Our target was a bacterial ParE-like toxin, from a type II toxin-antitoxin system. The site ran from its N-terminus along a strand and across a neighbouring helical surface.

The target sequence: MVEISVQQMPAFKKAYKKLPRSHQLLVNNAIKAIIEHPQLGEEKKGDLSGIYVYKFKVNHQEFLLAYEWCEVQRLLLALGVHENFYRDLKRQINR

The starting binder, a nanobody, numbered sequentially along its chain: QVQLQESGGGLVQPGGSLRLSCAASGDIFSLNAMGWYRQAPGHQRELVAVKRSSGSTDYTESVKGRFTISRDNARKMVYLQMNSLKPEDTAVYYCNAVLVLPGMTEEDGFHYWGQGTQVTVSS

Co-folded model of the target and the binder:
């Protein structure tokens, strides 16, 4: 029996922890969506090849959830709003 | 998706015993808790027993000393040994599993449910 692991990078944990509880509950719905159906996000190209980004609304604001996945893993990379999200994500993976 | 399948229910006389089993299959995550709830006609579903991956257990007061939960984490199985059964234990018993990510509470975790197995305690 192959077990699927769900892991979180430090950037994701920090962003999630800073959110108010009401936003965390809405973000939890997005996390559930991509851990169960990881192809829902848009696969990125170029410097972000292999990374998926899932867009969703928290009240009136669009949030982005960056992740990687394979048959046995869901890796949550980053969470944020569109401003500076991709710049920060590229810095995170290019170190 | 996680799928849960219960077995072991049935009809038993007061004072008797039954052992319930529940198997998790499908897209198996590292489940933080597995356990049993029950629902009698006209009542809300209530916790019976839970076994966490930490080893901690909780039981509802009315079953303490009579029911024992056990868990095989490698096979994603949970069992409920029910002894000294009483008519008040009559209910549909549901298997439950919970995936809790860091930063979530168990209440806010992802709950998965089986279809239920009937336990009837009657003369």
């Amino acid at each position: 029996m192959v077990e699927i692991s769900v892991q979180q990078m430090p950037a994701f944990k920090k962003a999630y922890k800073k959110l108010p509880r009401s936003h965390q509950l809405l973000v939890n719905n997005a996390i559930k969506a991509i851990i169960e159906h990881p192809q829902l996000g848009e696969e990125k190209k170029g410097d972000l090849s292999g990374i998926y980004v899932y867009k969703f609304k928290v009240n009136h604001q669009e949030f982005l959830l960056a992740y990687e996945w394979c048959e046995v893993q869901r890796l949550l990379l980053a969470l944020g709003v569109h401003e500076n999200f991709y710049r920060d994500l590229k810095r995170q993976i290019n170190r | 998706q996680v799928q849960l399948q219960e077995s072991g229910g049935g009809l038993v006389q007061p004072g008797g015993s039954l052992r319930l089993s529940c198997a998790a299959s499908g897209d198996i995550f590292s489940l933080n808790a597995m356990g049993w709830y029950r629902q009698a006609p006209g009542h809300q579903r209530e916790l019976v027993a839970v076994k966490r991956s930490s080893g901690s257990t909780d039981y509802t007061e009315s079953v303490k000393g009579r029911f024992t939960i056990s868990r095989d984490n490698a096979r994603k199985m949970v069992y409920l040994q029910m002894n000294s059964l009483k008519p008040e234990d009559t209910a549909v018993y549901y298997c439950n599993a919970v995936l809790v990510l860091p930063g979530m509470t168990e209440e806010d975790g992802f709950h998965y449910w089986g279809q239920g197995t009937q336990v009837t305690v009657s003369s």

Nothing was measured in a lab: all structures were computed, and each effect was judged from the predicted interface. Every design was built on, and compared with, the best one so far, which we'll call the template.

## Design 1: F29M

With F29M, in CDR1, predicted affinity fell. The binder's Phe29 had rested against the target's Ile4, Val6 and Ile35, but the methionine version could not be placed reliably. A flexible chain may have covered that hydrophobic patch less well than a flat ring.

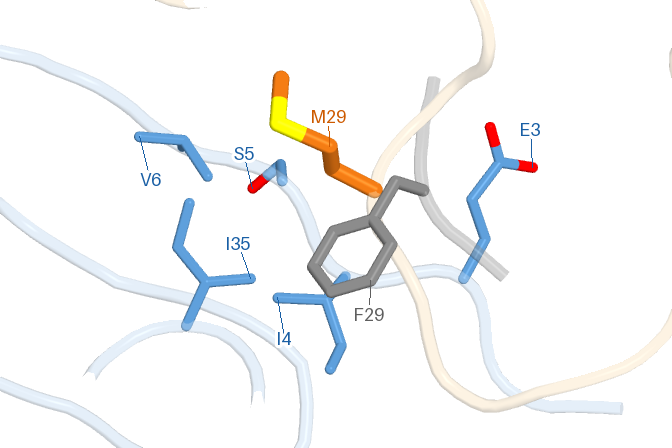
F29M beside target Ile4, Val6 and Ile35, with the old side chain gray, the new one orange and the target's residues blue. Here and below, any dashes link polar atoms that lie close in one sampled model; the text follows the consensus of the predictions, so the two can differ.

## Design 2: L99K

L99K, in CDR3, was predicted to weaken binding greatly. Leu99 had only grazed the target's Ile35, and with lysine no convincing complex emerged. Even this marginal contact may have been too greasy a setting for a charge.

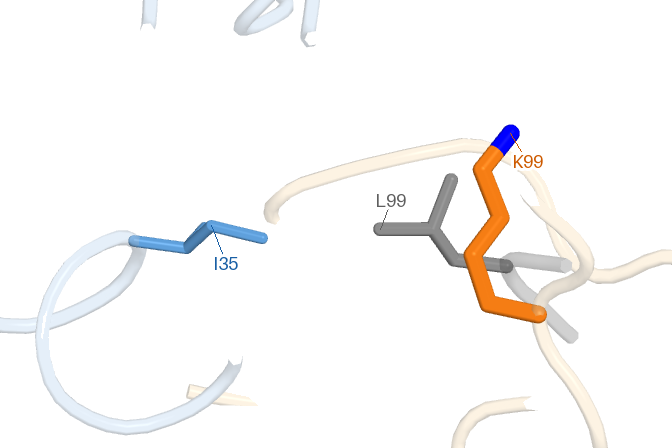
L99K near target Ile35.

## Design 3: F29H, D108A, Y112R

Combining F29H with the CDR3 mutations D108A and Y112R sharply reduced predicted binding. Gone were Phe29's hydrophobic ring, Asp108's salt bridge to target Arg21 and the tyrosine that hydrogen-bonded to target Glu36. The binder's position became uncertain, and any of the three could have been responsible.

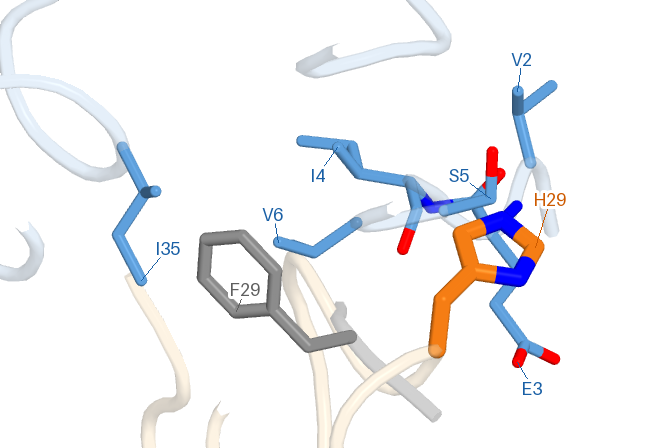
F29H overlaid on the earlier pose, near target Ile4, Val6 and Ile35.

## Design 4: I28D

I28D, in CDR1, was expected to give a weaker binder. Ile28 had leaned on the target's Met1 and made a backbone-to-backbone hydrogen bond with its Ile4. Aspartate yielded no trustworthy model, perhaps because a carboxylate was a poor partner for methionine.

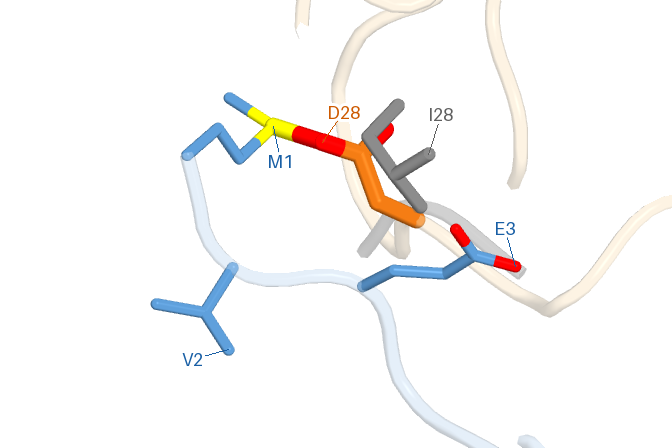
I28D beside target Met1, Val2 and Glu3.

## Design 5: I28L

Predicted affinity rose with I28L, and this design became the template. Leucine kept both the contact with target Met1 and the backbone bond to target Ile4. The contacts therefore didn't explain the gain, though moving the side chain's branch point may have eased the fit.

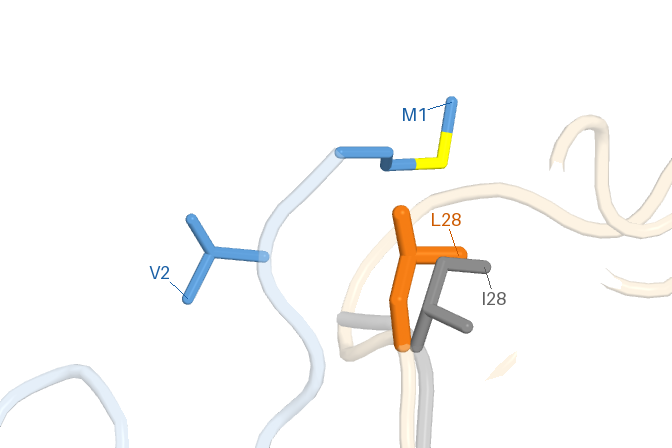
I28L beside target Met1 and Val2.

## Design 6: L101Y

For L101Y, in CDR3, predicted binding was much reduced. Leu101 had sat against the target's Val6, whereas the tyrosine design found no dependable placement. The larger ring, with its polar tip, may not have fitted there.

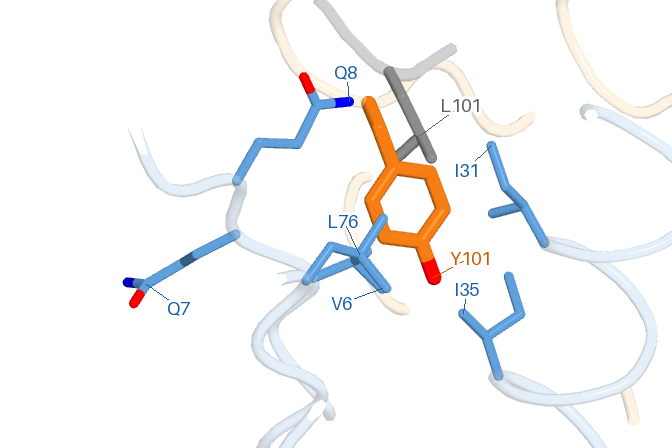
L101Y overlaid on the earlier pose, near target Val6, Gln8 and Ile31.

## Design 7: L28F, G103A, D108Y

Together, L28F, G103A and D108Y caused a steep fall in predicted affinity. They added bulk beside target Met1, put a methyl where CDR3's Gly103 had skimmed target Tyr16, and removed the charge paired with target Arg21. With no credible complex to inspect, we couldn't separate these effects.

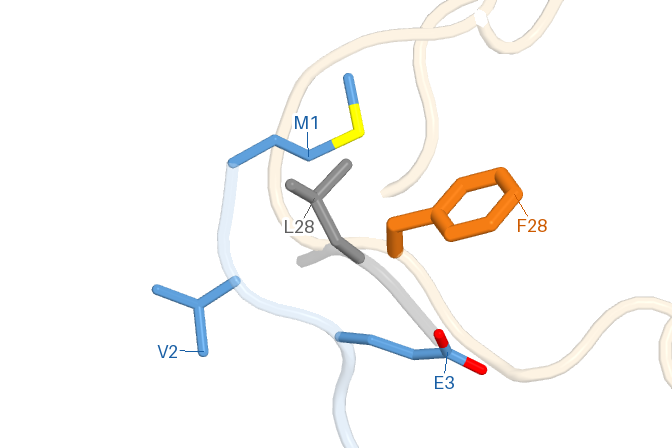
L28F beside target Met1, Val2 and Glu3.

## Design 8: L28I, P102I, F110Y

The trio L28I, P102I and F110Y was expected to be a far weaker binder, and its docking was uncertain. It undid the earlier leucine gain and, in CDR3, replaced a rigid proline that lightly touched target Gln8. It also added a hydroxyl to Phe110, which had lain against the target's Asn28, Ile31, Lys32 and Ile35. No single cause stood out.

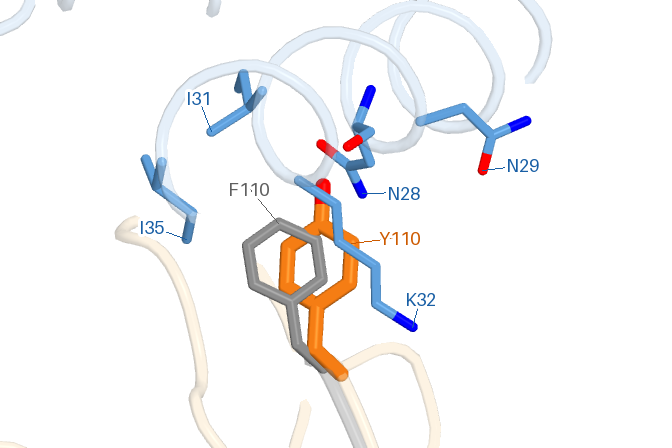
F110Y overlaid on the earlier pose, near target Asn28, Ile31, Lys32 and Ile35.

## Design 9: P102D

P102D was predicted to strengthen binding greatly, so it was carried forward. Where proline had only brushed the target's Gln8, Asp102 formed a backbone hydrogen bond with it. The aspartate also lay against the target's Lys13 and made a salt bridge to it. Pairing that positive charge probably accounted for much of the gain.

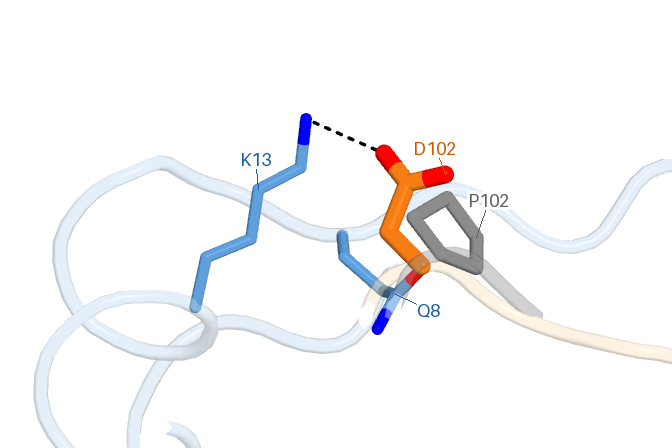
P102D with target Gln8 and Lys13.

## Design 10: S30K, L99I, F110I

With S30K, L99I and F110I, predicted binding was improved, and all three entered the template. In CDR1, Lys30 gave up serine's hydrogen bond to target Glu3, while Ile99, like leucine, scarcely reached target Ile35. Ile110 retained only Ile31 and Lys32 of phenylalanine's partners.

Nearby, though, the binder's His111 gained a backbone hydrogen bond to target Lys32, and its Tyr112 settled against target Glu36. CDR3 may have seated better, but no single mutation could take the credit.

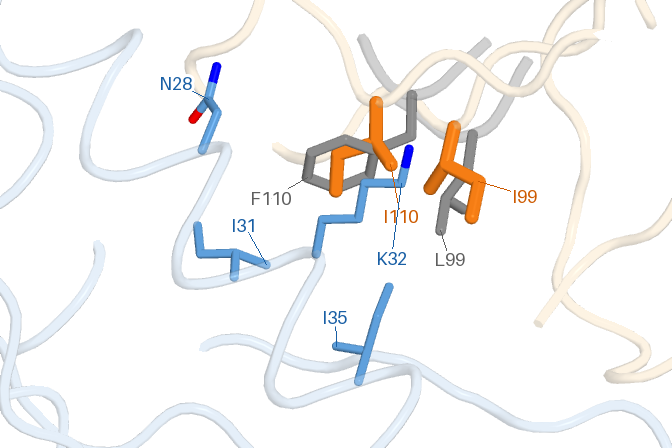
F110I and L99I near target Asn28, Ile31, Lys32 and Ile35.

## Design 11: K30V, L101T, D102F

Predicted affinity dropped heavily with K30V, L101T and D102F. Val30 gained contact with target Glu3 and a backbone bond to target Ile4, but Thr101 hardly reached Val6 and Gln8, which leucine had covered. Phe102 touched Gln8 without the hydrogen bond or the Lys13 salt bridge. The binder's Asp27 and His111 also lost their contacts. The missing salt bridge was a plausible contributor, though it wasn't isolated here.

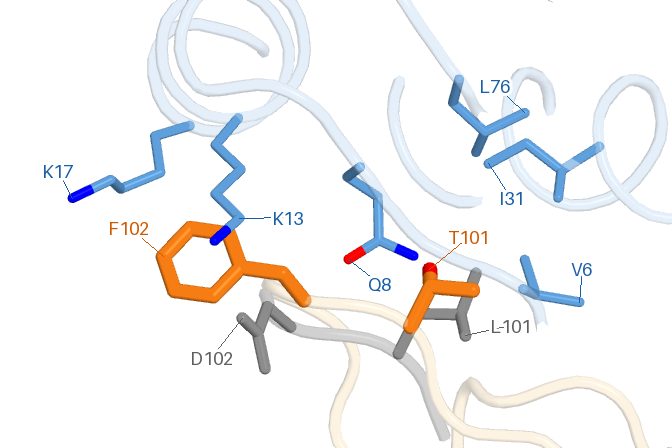
D102F and L101T near target Val6, Gln8 and Lys13.

## Design 12: Y112E

Y112E lowered predicted affinity. Tyr112 had nestled against the target's Lys32 and Glu36, hydrogen-bonding to the latter. Glutamate made a salt bridge with Lys32, and the binder's Lys30 gained a backbone bond to target Ile4, but the new negative charge sat close to Glu36. Repulsion and the loss of the ring probably outweighed those gains.

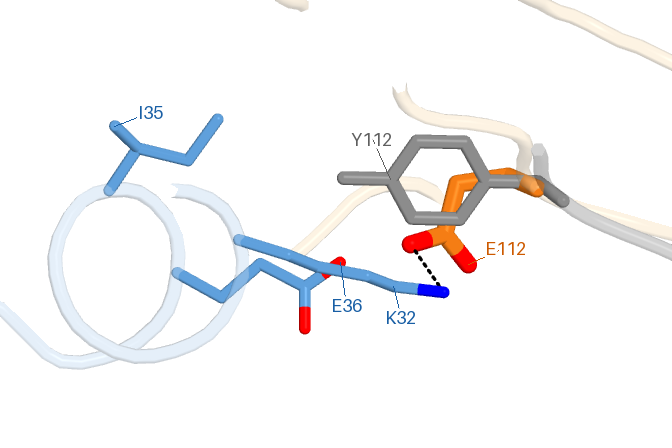
Y112E with target Lys32, Ile35 and Glu36.

## Design 13: G103F, D108M, Y112N

G103F, D108M and Y112N were together predicted to weaken binding severely, leaving no reliable arrangement of the two proteins. A ring replaced glycine beside the target's Tyr16 and Gln24, methionine could not form the salt bridge to Arg21, and asparagine lacked tyrosine's reach across Lys32 and Glu36. Each was a possible cause.

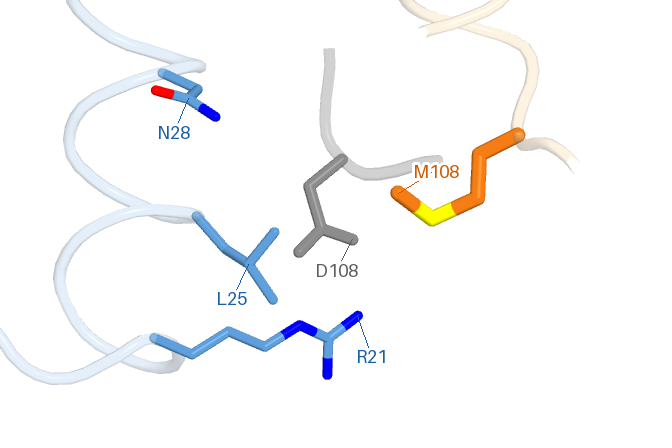
D108M overlaid on the earlier pose, near target Arg21, Leu25 and Asn28.

## Design 14: M104W

M104W, in CDR3, was expected to make a much weaker binder. Met104 had contacted the target's Asn28; tryptophan added Tyr16, Ile31 and a hydrogen bond to Gln8. However, the binder's Asp102 no longer rested against target Lys13, nor its Asp108 against target Leu25. The bulky ring may have displaced the loop, so touching more of the target didn't help.

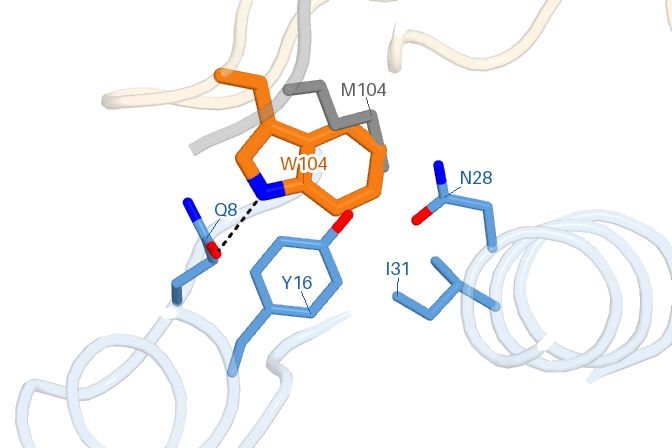
M104W among target Gln8, Tyr16, Asn28 and Ile31.

## Design 15: F29I

Predicted binding was reduced by F29I. Isoleucine held on to the target's Val6 and Ile35 but lost Ile4, and the binder's Tyr112 stopped leaning on target Glu36. The smaller side chain apparently couldn't span the patch.

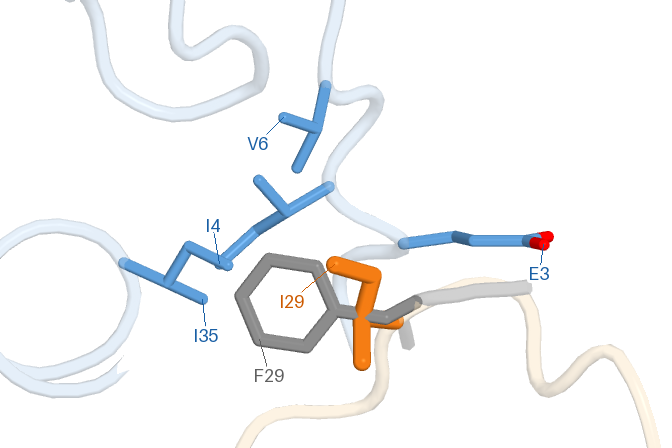
F29I near target Ile4, Val6 and Ile35.

## Design 16: K30T, G103W, Y112L

K30T, G103W and Y112L brought a large fall in predicted affinity, with no well-defined complex. Lys30 had been only loosely engaged with the target. Crowding near target Tyr16, or losing the hydroxyl that bonded to target Glu36, seemed likelier causes, but neither was tested alone.

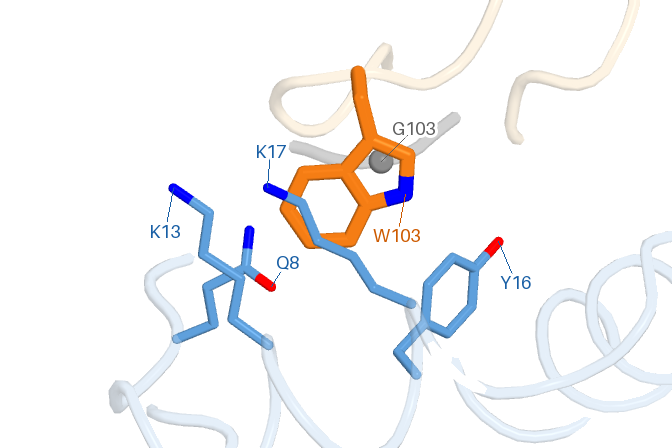
G103W near target Gln8, Lys13, Tyr16 and Lys17.

## Design 17: F29L

F29L was predicted to weaken binding. Leucine kept the target's Ile4 and Ile35 but missed Val6. The binder's Lys30 gained contact with target Glu3, while its Tyr112 lost the hydrogen bond to target Glu36. As with isoleucine, being hydrophobic seemed insufficient without the ring's breadth.

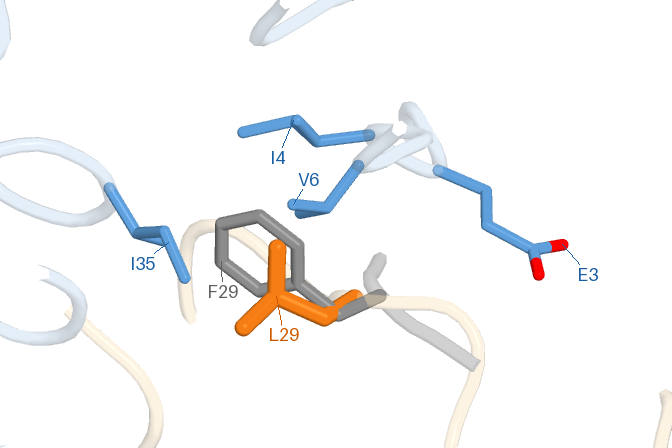
F29L near target Ile4, Val6 and Ile35.

## What this target wants

The best overall was design 10, which carried I28L, S30K, L99I, P102D and F110I. Its interface was modelled with confidence, and its predicted affinity was far above that of the start.

Its sequence: QVQLQESGGGLVQPGGSLRLSCAASGDLFKLNAMGWYRQAPGHQRELVAVKRSSGSTDYTESVKGRFTISRDNARKMVYLQMNSLKPEDTAVYYCNAVIVLDGMTEEDGIHYWGQGTQVTVSS

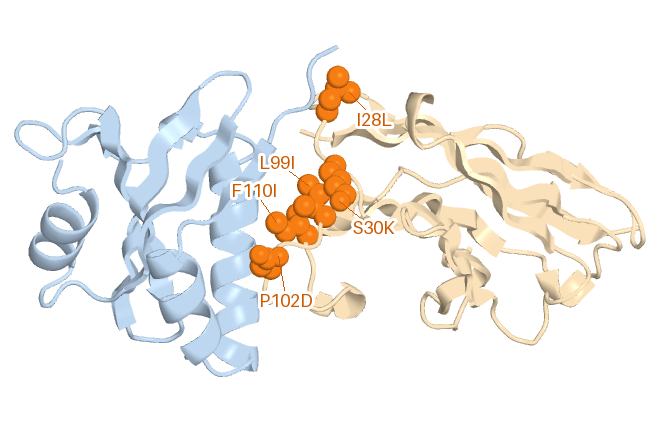
The final complex, with the target pale blue, the binder pale orange and side chains that differ from the start as orange spheres.

In CDR1, the predictions favored leucine at 28 against target Met1, and phenylalanine at 29 spanning target Ile4, Val6 and Ile35. In CDR3, they favored leucine at 101 against target Val6, aspartate at 102 paired with target Lys13, methionine at 104 beside target Asn28, and tyrosine at 112 across target Lys32 and Glu36.

Other choices were less certain. Isoleucine at 99 and 110 and lysine at 30 arrived as a group. Gly103 and Asp108, the partner of target Arg21, were only replaced alongside other mutations, always at a large predicted cost. The framework's Lys76 formed a salt bridge with target Glu3 but was never varied.

The predictions argued against aspartate at 28, lysine at 99, an acid next to target Glu36, non-aromatic substitutes at 29, and large rings at 101 or 104. They favored hydrophobic side chains sized to their patch, and charges that met an opposite charge with no like charge close by.